A tryptophan on a strand, next to a helix bearing both leucines and charged side chains, is the most distinctive residue of this site. The target is a bacterial DUF1064 domain-containing protein, and the binder is a nanobody.

Target sequence: MNATERDYGLLLEARKRAGEIAEYHFEALTLLLAADTRYTPDFFVVLAGGECELHEVKGFYRDDAKVKAQVCARLYPFRVKVVRRDGKGWTIEEVRP

Starting nanobody: EVQLQESGGGLVQAGGSLRLSCAASGSLSKFELLGWYRQAPGKQREVVAVILRDGITIYVDSVKGRFTISRDNAKNTVYLQMNSLKPEDTAVYYCNVYDEEEDKDAEWGKGTLVTVSS

All structures and binding changes here are computed, and none is confirmed by measurement. Numbering is sequential along each chain, not by an antibody scheme. Substitutions are always in the nanobody, and each candidate is made from and compared with the parent, the best design so far.

## Candidate 1

Changing Asp103 and Asp105 in CDR3 to Tyr reduces predicted binding. In the parent, Asp105 forms a salt bridge with target Arg17, while Asp103 lies near the like charge of target Glu13. Tyrosines would remove both the attraction and the repulsion, but the candidate has no reliable pose from which to read contacts.

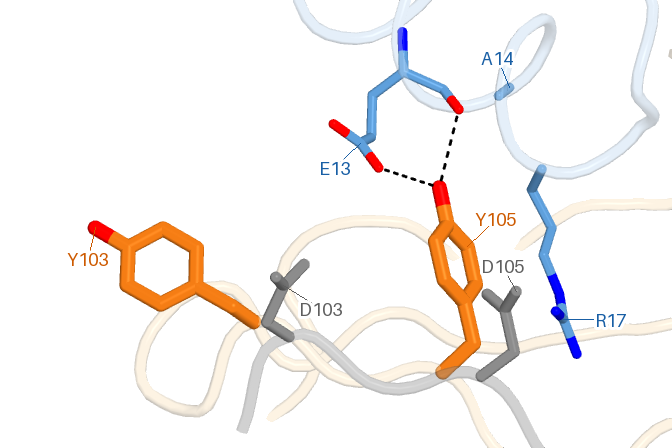
Asp103 to Tyr and Asp105 to Tyr near target Glu13, Ala14 and Arg17, with old side chains gray, new ones orange and target residues blue. Each close-up shows one of several predicted models, with close polar atoms joined by dashes; some don't hold up in repeat predictions, and the text doesn't count them.

## Candidate 2

With Ile58 to Asp in CDR2 and Asp105 to Ser, predicted binding is greatly improved. Ile58 lies against target Asp7 and Leu11, whereas Asp58 rests on target Trp90. Ser105 gives up the salt bridge to target Arg17, but Asp103 gains a backbone hydrogen bond to that residue. Binder Tyr59 loses its contacts with target Lys88. The shift toward the tryptophan may explain the gain, though neither substitution is tested alone. This candidate becomes the parent.

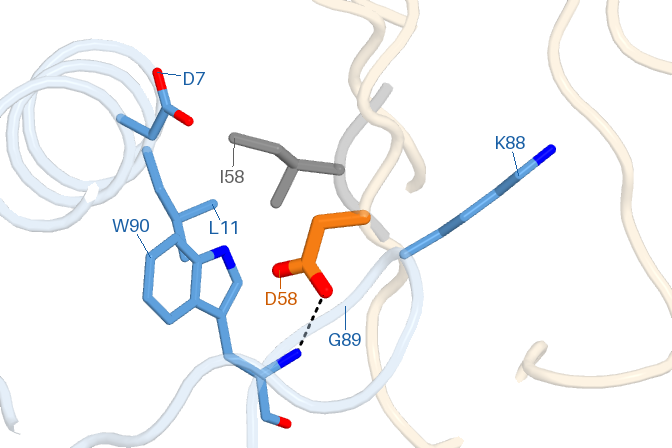
Ile58 to Asp, with target Asp7, Leu11, Lys88 and Trp90.

## Candidate 3

Leu33 to Glu in CDR1, together with Leu52 to Tyr in CDR2, sharply reduces predicted binding. The parent's Leu33 covers target Leu10 and Ala14, and its Leu52 meets target Asp7 and Leu10. A carboxylate on that nonpolar patch could be costly, but without a dependable pose the cause stays uncertain.

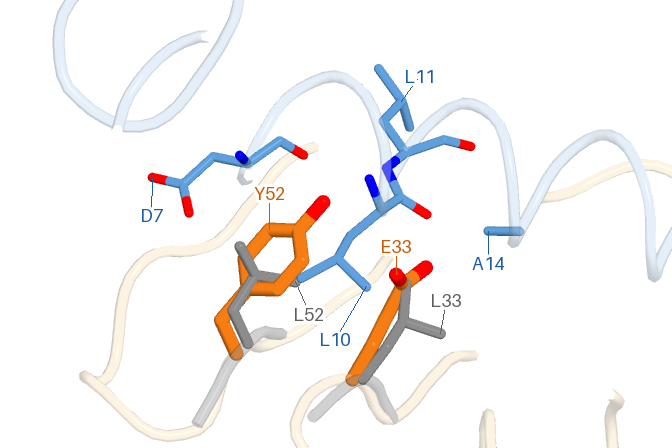
Leu33 to Glu and Leu52 to Tyr, overlaid on the parent's pose, with target Asp7, Leu10, Leu11 and Ala14.

## Candidate 4

Glu32 to Gly in CDR1 and Leu52 to Val leave predicted binding essentially unchanged. Glycine loses most of the glutamate's contact with target Leu10, while valine still reaches target Asp7 and Leu10. New packing elsewhere, including binder Leu33 on target Glu13, may compensate. The parent is retained.

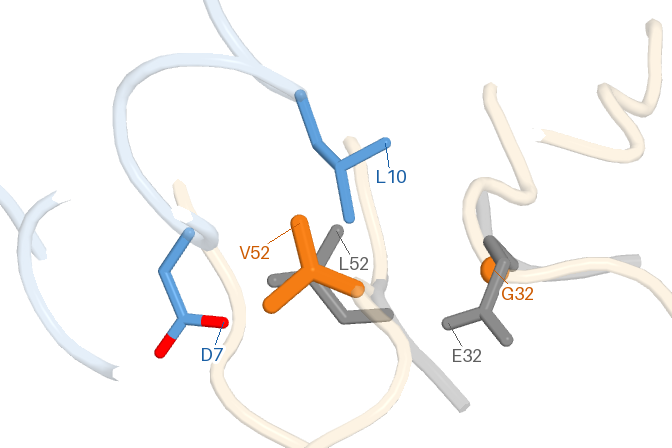
Glu32 to Gly and Leu52 to Val beside target Asp7 and Leu10.

## Candidate 5

After Ile56 to Val in CDR2 and Tyr98 to Arg in CDR3, predicted binding is about the same. Either residue at 56 only grazes the target. Arg98 trades the tyrosine's packing on target Leu10 and Arg17 for a salt bridge with target Glu13, apparently an even exchange. Neither substitution is kept.

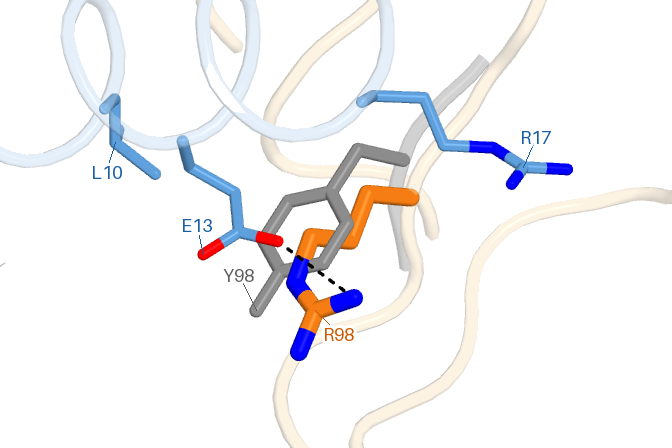
Tyr98 to Arg, with target Leu10, Glu13 and Arg17.

## Candidate 6

This candidate carries Thr57 to Arg in CDR2 and Asp58 back to Ile, and its predicted binding is much reduced. Arg57, like the threonine, only brushes target Lys88. Ile58 leaves target Trp90 for Leu11. Binder Tyr59 regains its contacts with target Lys88, but these apparently cannot make up for what is lost.

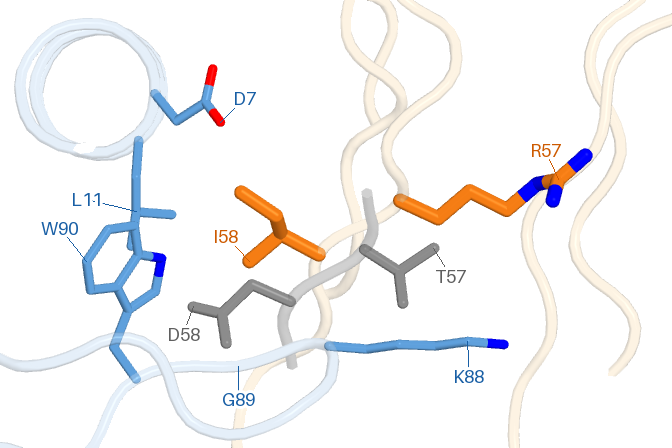
Thr57 to Arg and Asp58 to Ile among target Asp7, Leu11, Lys88 and Trp90.

## Candidate 7

Ile56 to Arg and Thr57 to Glu improve predicted binding. Both positions go from marginal contact to salt bridges, Arg56 with target Asp7 and Glu57 with target Lys88. Binder Tyr59 also recovers its backbone hydrogen bond to that lysine. Charge pairing plausibly outweighs the closeness of Arg56 to target Arg85. Both substitutions pass into the new parent.

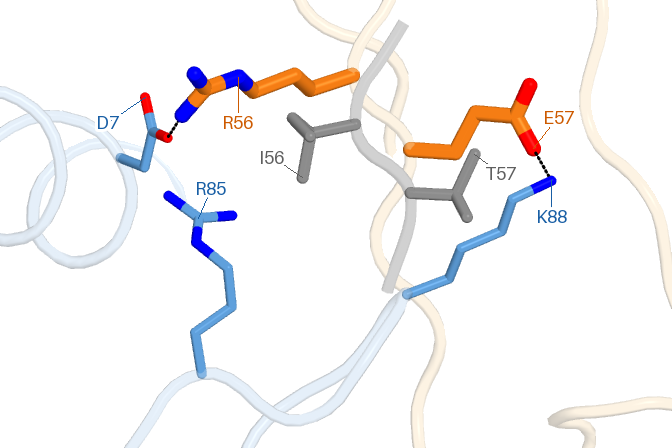
Ile56 to Arg and Thr57 to Glu, with target Asp7, Arg85 and Lys88.

## Candidate 8

When Asp58 to Ile is paired with Ser105 to Ala, predicted binding is again strongly reduced. The parent's Asp58 hydrogen-bonds to target Trp90, which an isoleucine side chain cannot do, and Ile58 settles on target Leu11. Position 105 stays at the fringe of target Arg17 either way. With candidates 2 and 6, this points to position 58 as the likelier cause.

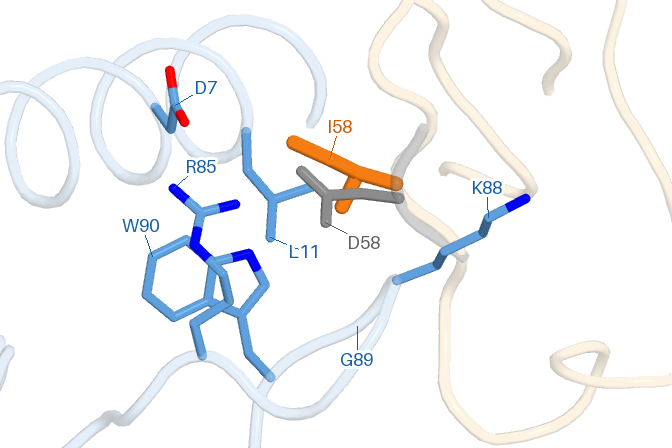
Asp58 to Ile amid target Asp7, Leu11, Arg85 and Trp90.

## Candidate 9

Val50 to Asn in CDR2, with Tyr98 to Trp, leaves predicted binding largely unchanged. Position 50 remains peripheral. Trp98 still lies on target Glu13 and Arg17, and adds a hydrogen bond to the glutamate while losing target Leu10. Position 98 seems to accept several large side chains. The parent stands.

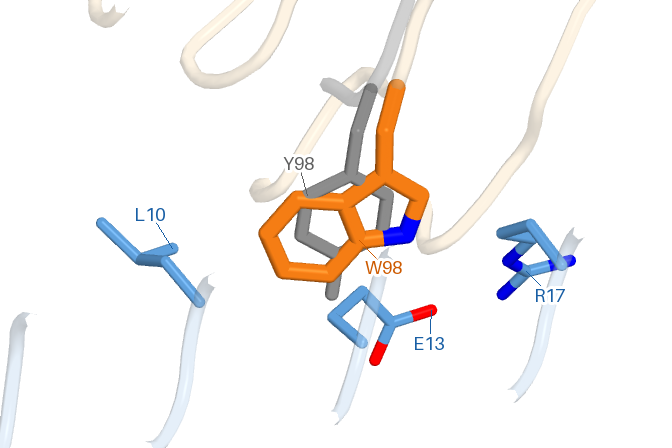
Tyr98 to Trp against target Leu10, Glu13 and Arg17.

## Candidate 10

Two CDR3 substitutions, Glu100 to Trp and Asp103 to Arg, reduce predicted binding markedly. In the parent, Glu100 forms a salt bridge with target Arg6, and Asp103 forms one with target Arg17. Trp100 packs against target Arg6 and Leu10, while Arg103 finds no lasting contact. The added packing seems a poor replacement for the charge pairs.

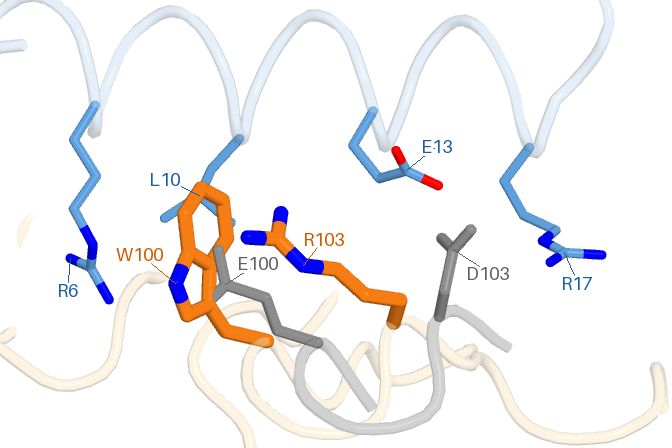
Glu100 to Trp and Asp103 to Arg, with target Arg6, Leu10, Glu13 and Arg17.

## Candidate 11

Glu100 to Asn and Asp103 to Thr also leave predicted binding greatly reduced. Asn100 disengages from target Arg6, and Thr103 only skims target Arg17. Because small neutral residues fail as bulky ones do, the missing negative charges are a likelier explanation than crowding.

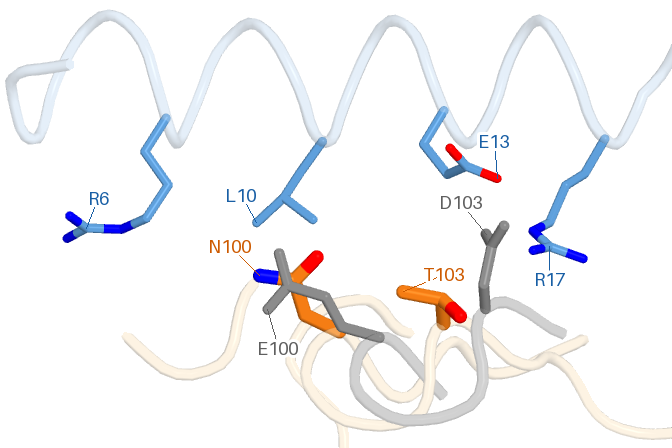
Glu100 to Asn and Asp103 to Thr near target Arg6, Leu10, Glu13 and Arg17.

## Candidate 12

With Arg56 to Phe and Tyr59 to Glu in CDR2, predicted binding is reduced. Phe56 rests on target Arg85 but forfeits the salt bridge with target Asp7. Glu59 keeps the tyrosine's packing and backbone hydrogen bond at target Lys88. The lost bridge may matter here, although the two effects cannot be separated.

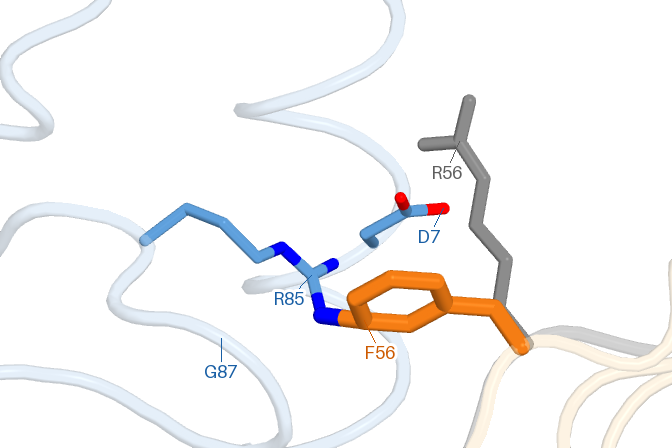
Arg56 to Phe, with target Asp7, Arg85 and Gly87.

## Candidate 13

Glu32 to Arg, combined with Asp103 to Gly, reduces predicted binding. In this parent, Glu32 pairs with target Arg6 and touches target Leu10, whereas Arg32 brings a like charge to that arginine. Gly103 loses hold of target Arg17. Charge complementarity thus appears to suffer at both ends of the helix.

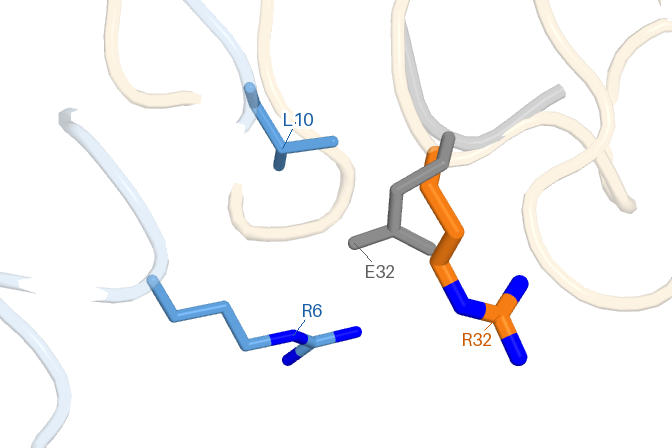
Glu32 to Arg beside target Arg6 and Leu10.

## Candidate 14

For Leu33 to Ala with Asp58 to Tyr, predicted binding is reduced. Alanine is too short to keep the leucine's contacts with target Leu10 and Ala14. Tyr58 lies against target Gly89 and Trp90 but lacks the aspartate's hydrogen bond. Either loss could be responsible.

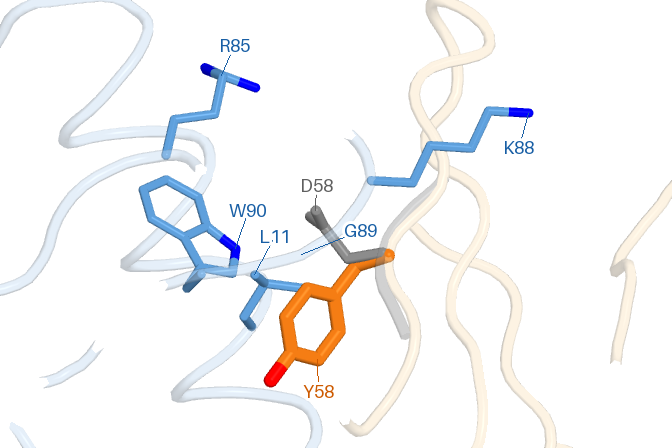
Asp58 to Tyr, with target Leu11, Lys88, Gly89 and Trp90.

## Candidate 15

Glu32 to Asp and Glu57 to Trp together reduce predicted binding. Asp32 preserves the contacts with target Arg6 and Leu10. Trp57 packs on target Lys88 and Gly89 and bonds to the lysine's backbone, but the salt bridge disappears, as do binder Tyr59's contacts there. The cost probably arises along this target loop.

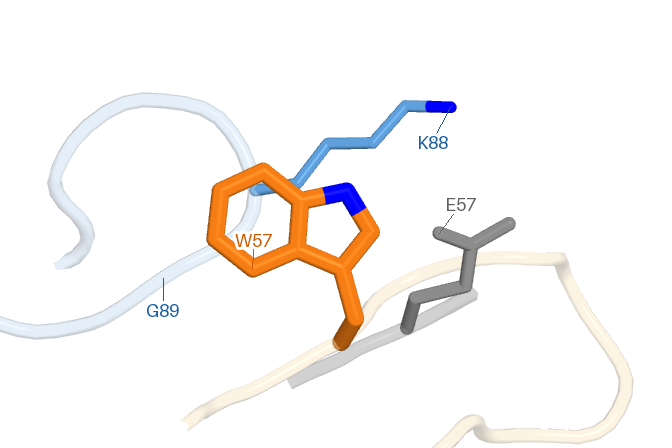
Glu57 to Trp at target Lys88 and Gly89.

## Candidate 16

Leu52 to Tyr and Arg56 to Phe yield improved predicted binding. Tyr52 keeps the leucine's packing on target Asp7 and Leu10, and adds hydrogen bonds to the Asp7 backbone and to target Trp90. Phe56 exchanges its salt bridge for packing across target Arg85, Gly89 and Trp90. Binder Glu57 loses its bridge to target Lys88.

Each substitution appears earlier with a different partner, in candidates 3 and 12, where predicted binding is reduced. Those partners may be at fault, or the two rings may work together around the tryptophan. This candidate becomes the parent.

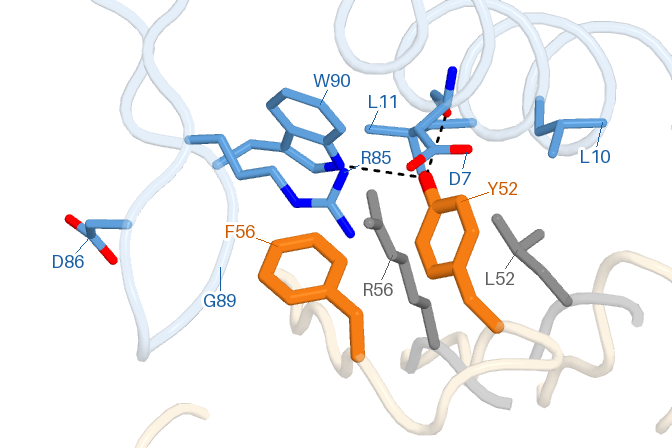
Leu52 to Tyr and Arg56 to Phe among target Asp7, Leu10, Arg85, Gly89 and Trp90.

## Candidate 17

Tyr52 to Asn, with Tyr98 to Phe, reduces predicted binding substantially. Asn52 makes only faint contact with target Asp7 and Leu10 and loses the tyrosine's hydrogen bonds. Phe98 holds target Glu13 and Arg17 but not Leu10. Given the tolerance already seen at 98, position 52 is the likelier source.

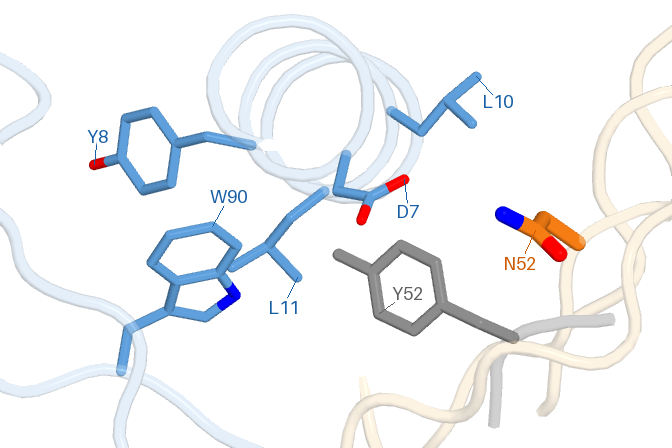
Tyr52 to Asn, with target Asp7, Leu10, Leu11 and Trp90.

## Candidate 18

With Tyr52 back to Leu and Phe56 to Ser, predicted binding is far reduced. Leu52 packs on target Asp7 and Leu10 without the hydrogen bonds, and Ser56 abandons target Arg85, Gly89 and Trp90. Binder Glu57 regains its salt bridge with target Lys88, which seems insufficient once both rings are gone.

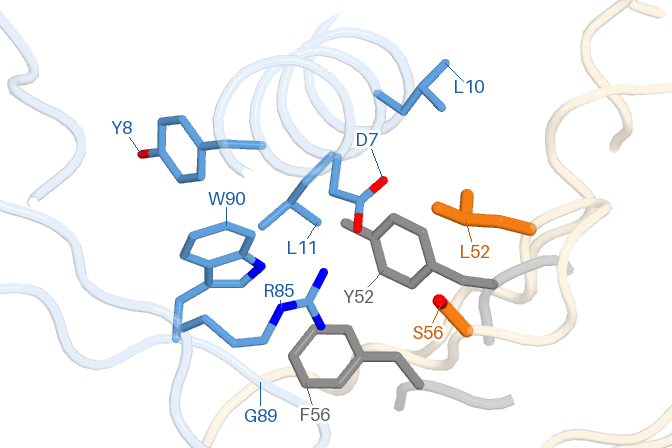
Tyr52 to Leu and Phe56 to Ser near target Asp7, Leu10, Arg85 and Trp90.

## The resulting design

Candidate 16 is the best overall, with a confidently modelled interface and predicted binding greatly improved over the start. It carries Leu52 to Tyr, Ile56 to Phe, Thr57 to Glu, Ile58 to Asp and Asp105 to Ser.

Final sequence: EVQLQESGGGLVQAGGSLRLSCAASGSLSKFELLGWYRQAPGKQREVVAVIYRDGFEDYVDSVKGRFTISRDNAKNTVYLQMNSLKPEDTAVYYCNVYDEEEDKSAEWGKGTLVTVSS

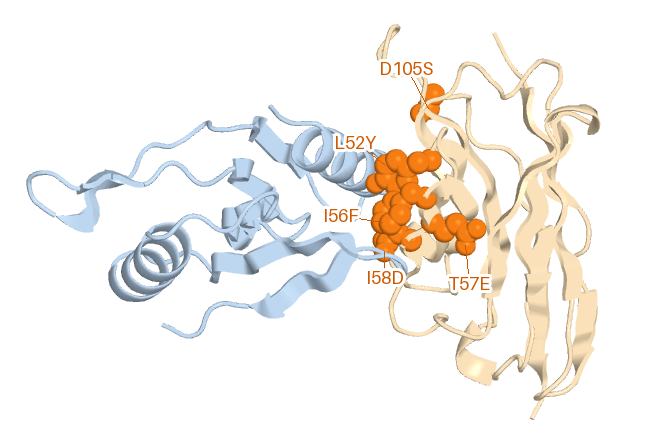
The whole final complex, with the target pale blue, the nanobody pale orange and side chains that differ from the start as orange spheres.

## What the target wants

The predictions favor a CDR2 gathered around target Trp90: tyrosine at 52 to pack on the helix and make hydrogen bonds, phenylalanine alongside it at 56, and aspartate at 58. They also favor acidic residues at binder positions 100 and 103, facing target Arg6 and Arg17. Leucine at 33 and a large side chain at 98 cover the helix between those arginines, while framework Tyr37, Arg45 and Val47, never varied, rest around target Ala14 and Ala18.

The predictions disfavor isoleucine at 58, small polar residues in place of the CDR2 rings, loss of the acids at 100 and 103, a positive charge at 32, and a charged or very small residue at 33. Because every candidate carries two substitutions, these preferences for single positions remain inferences.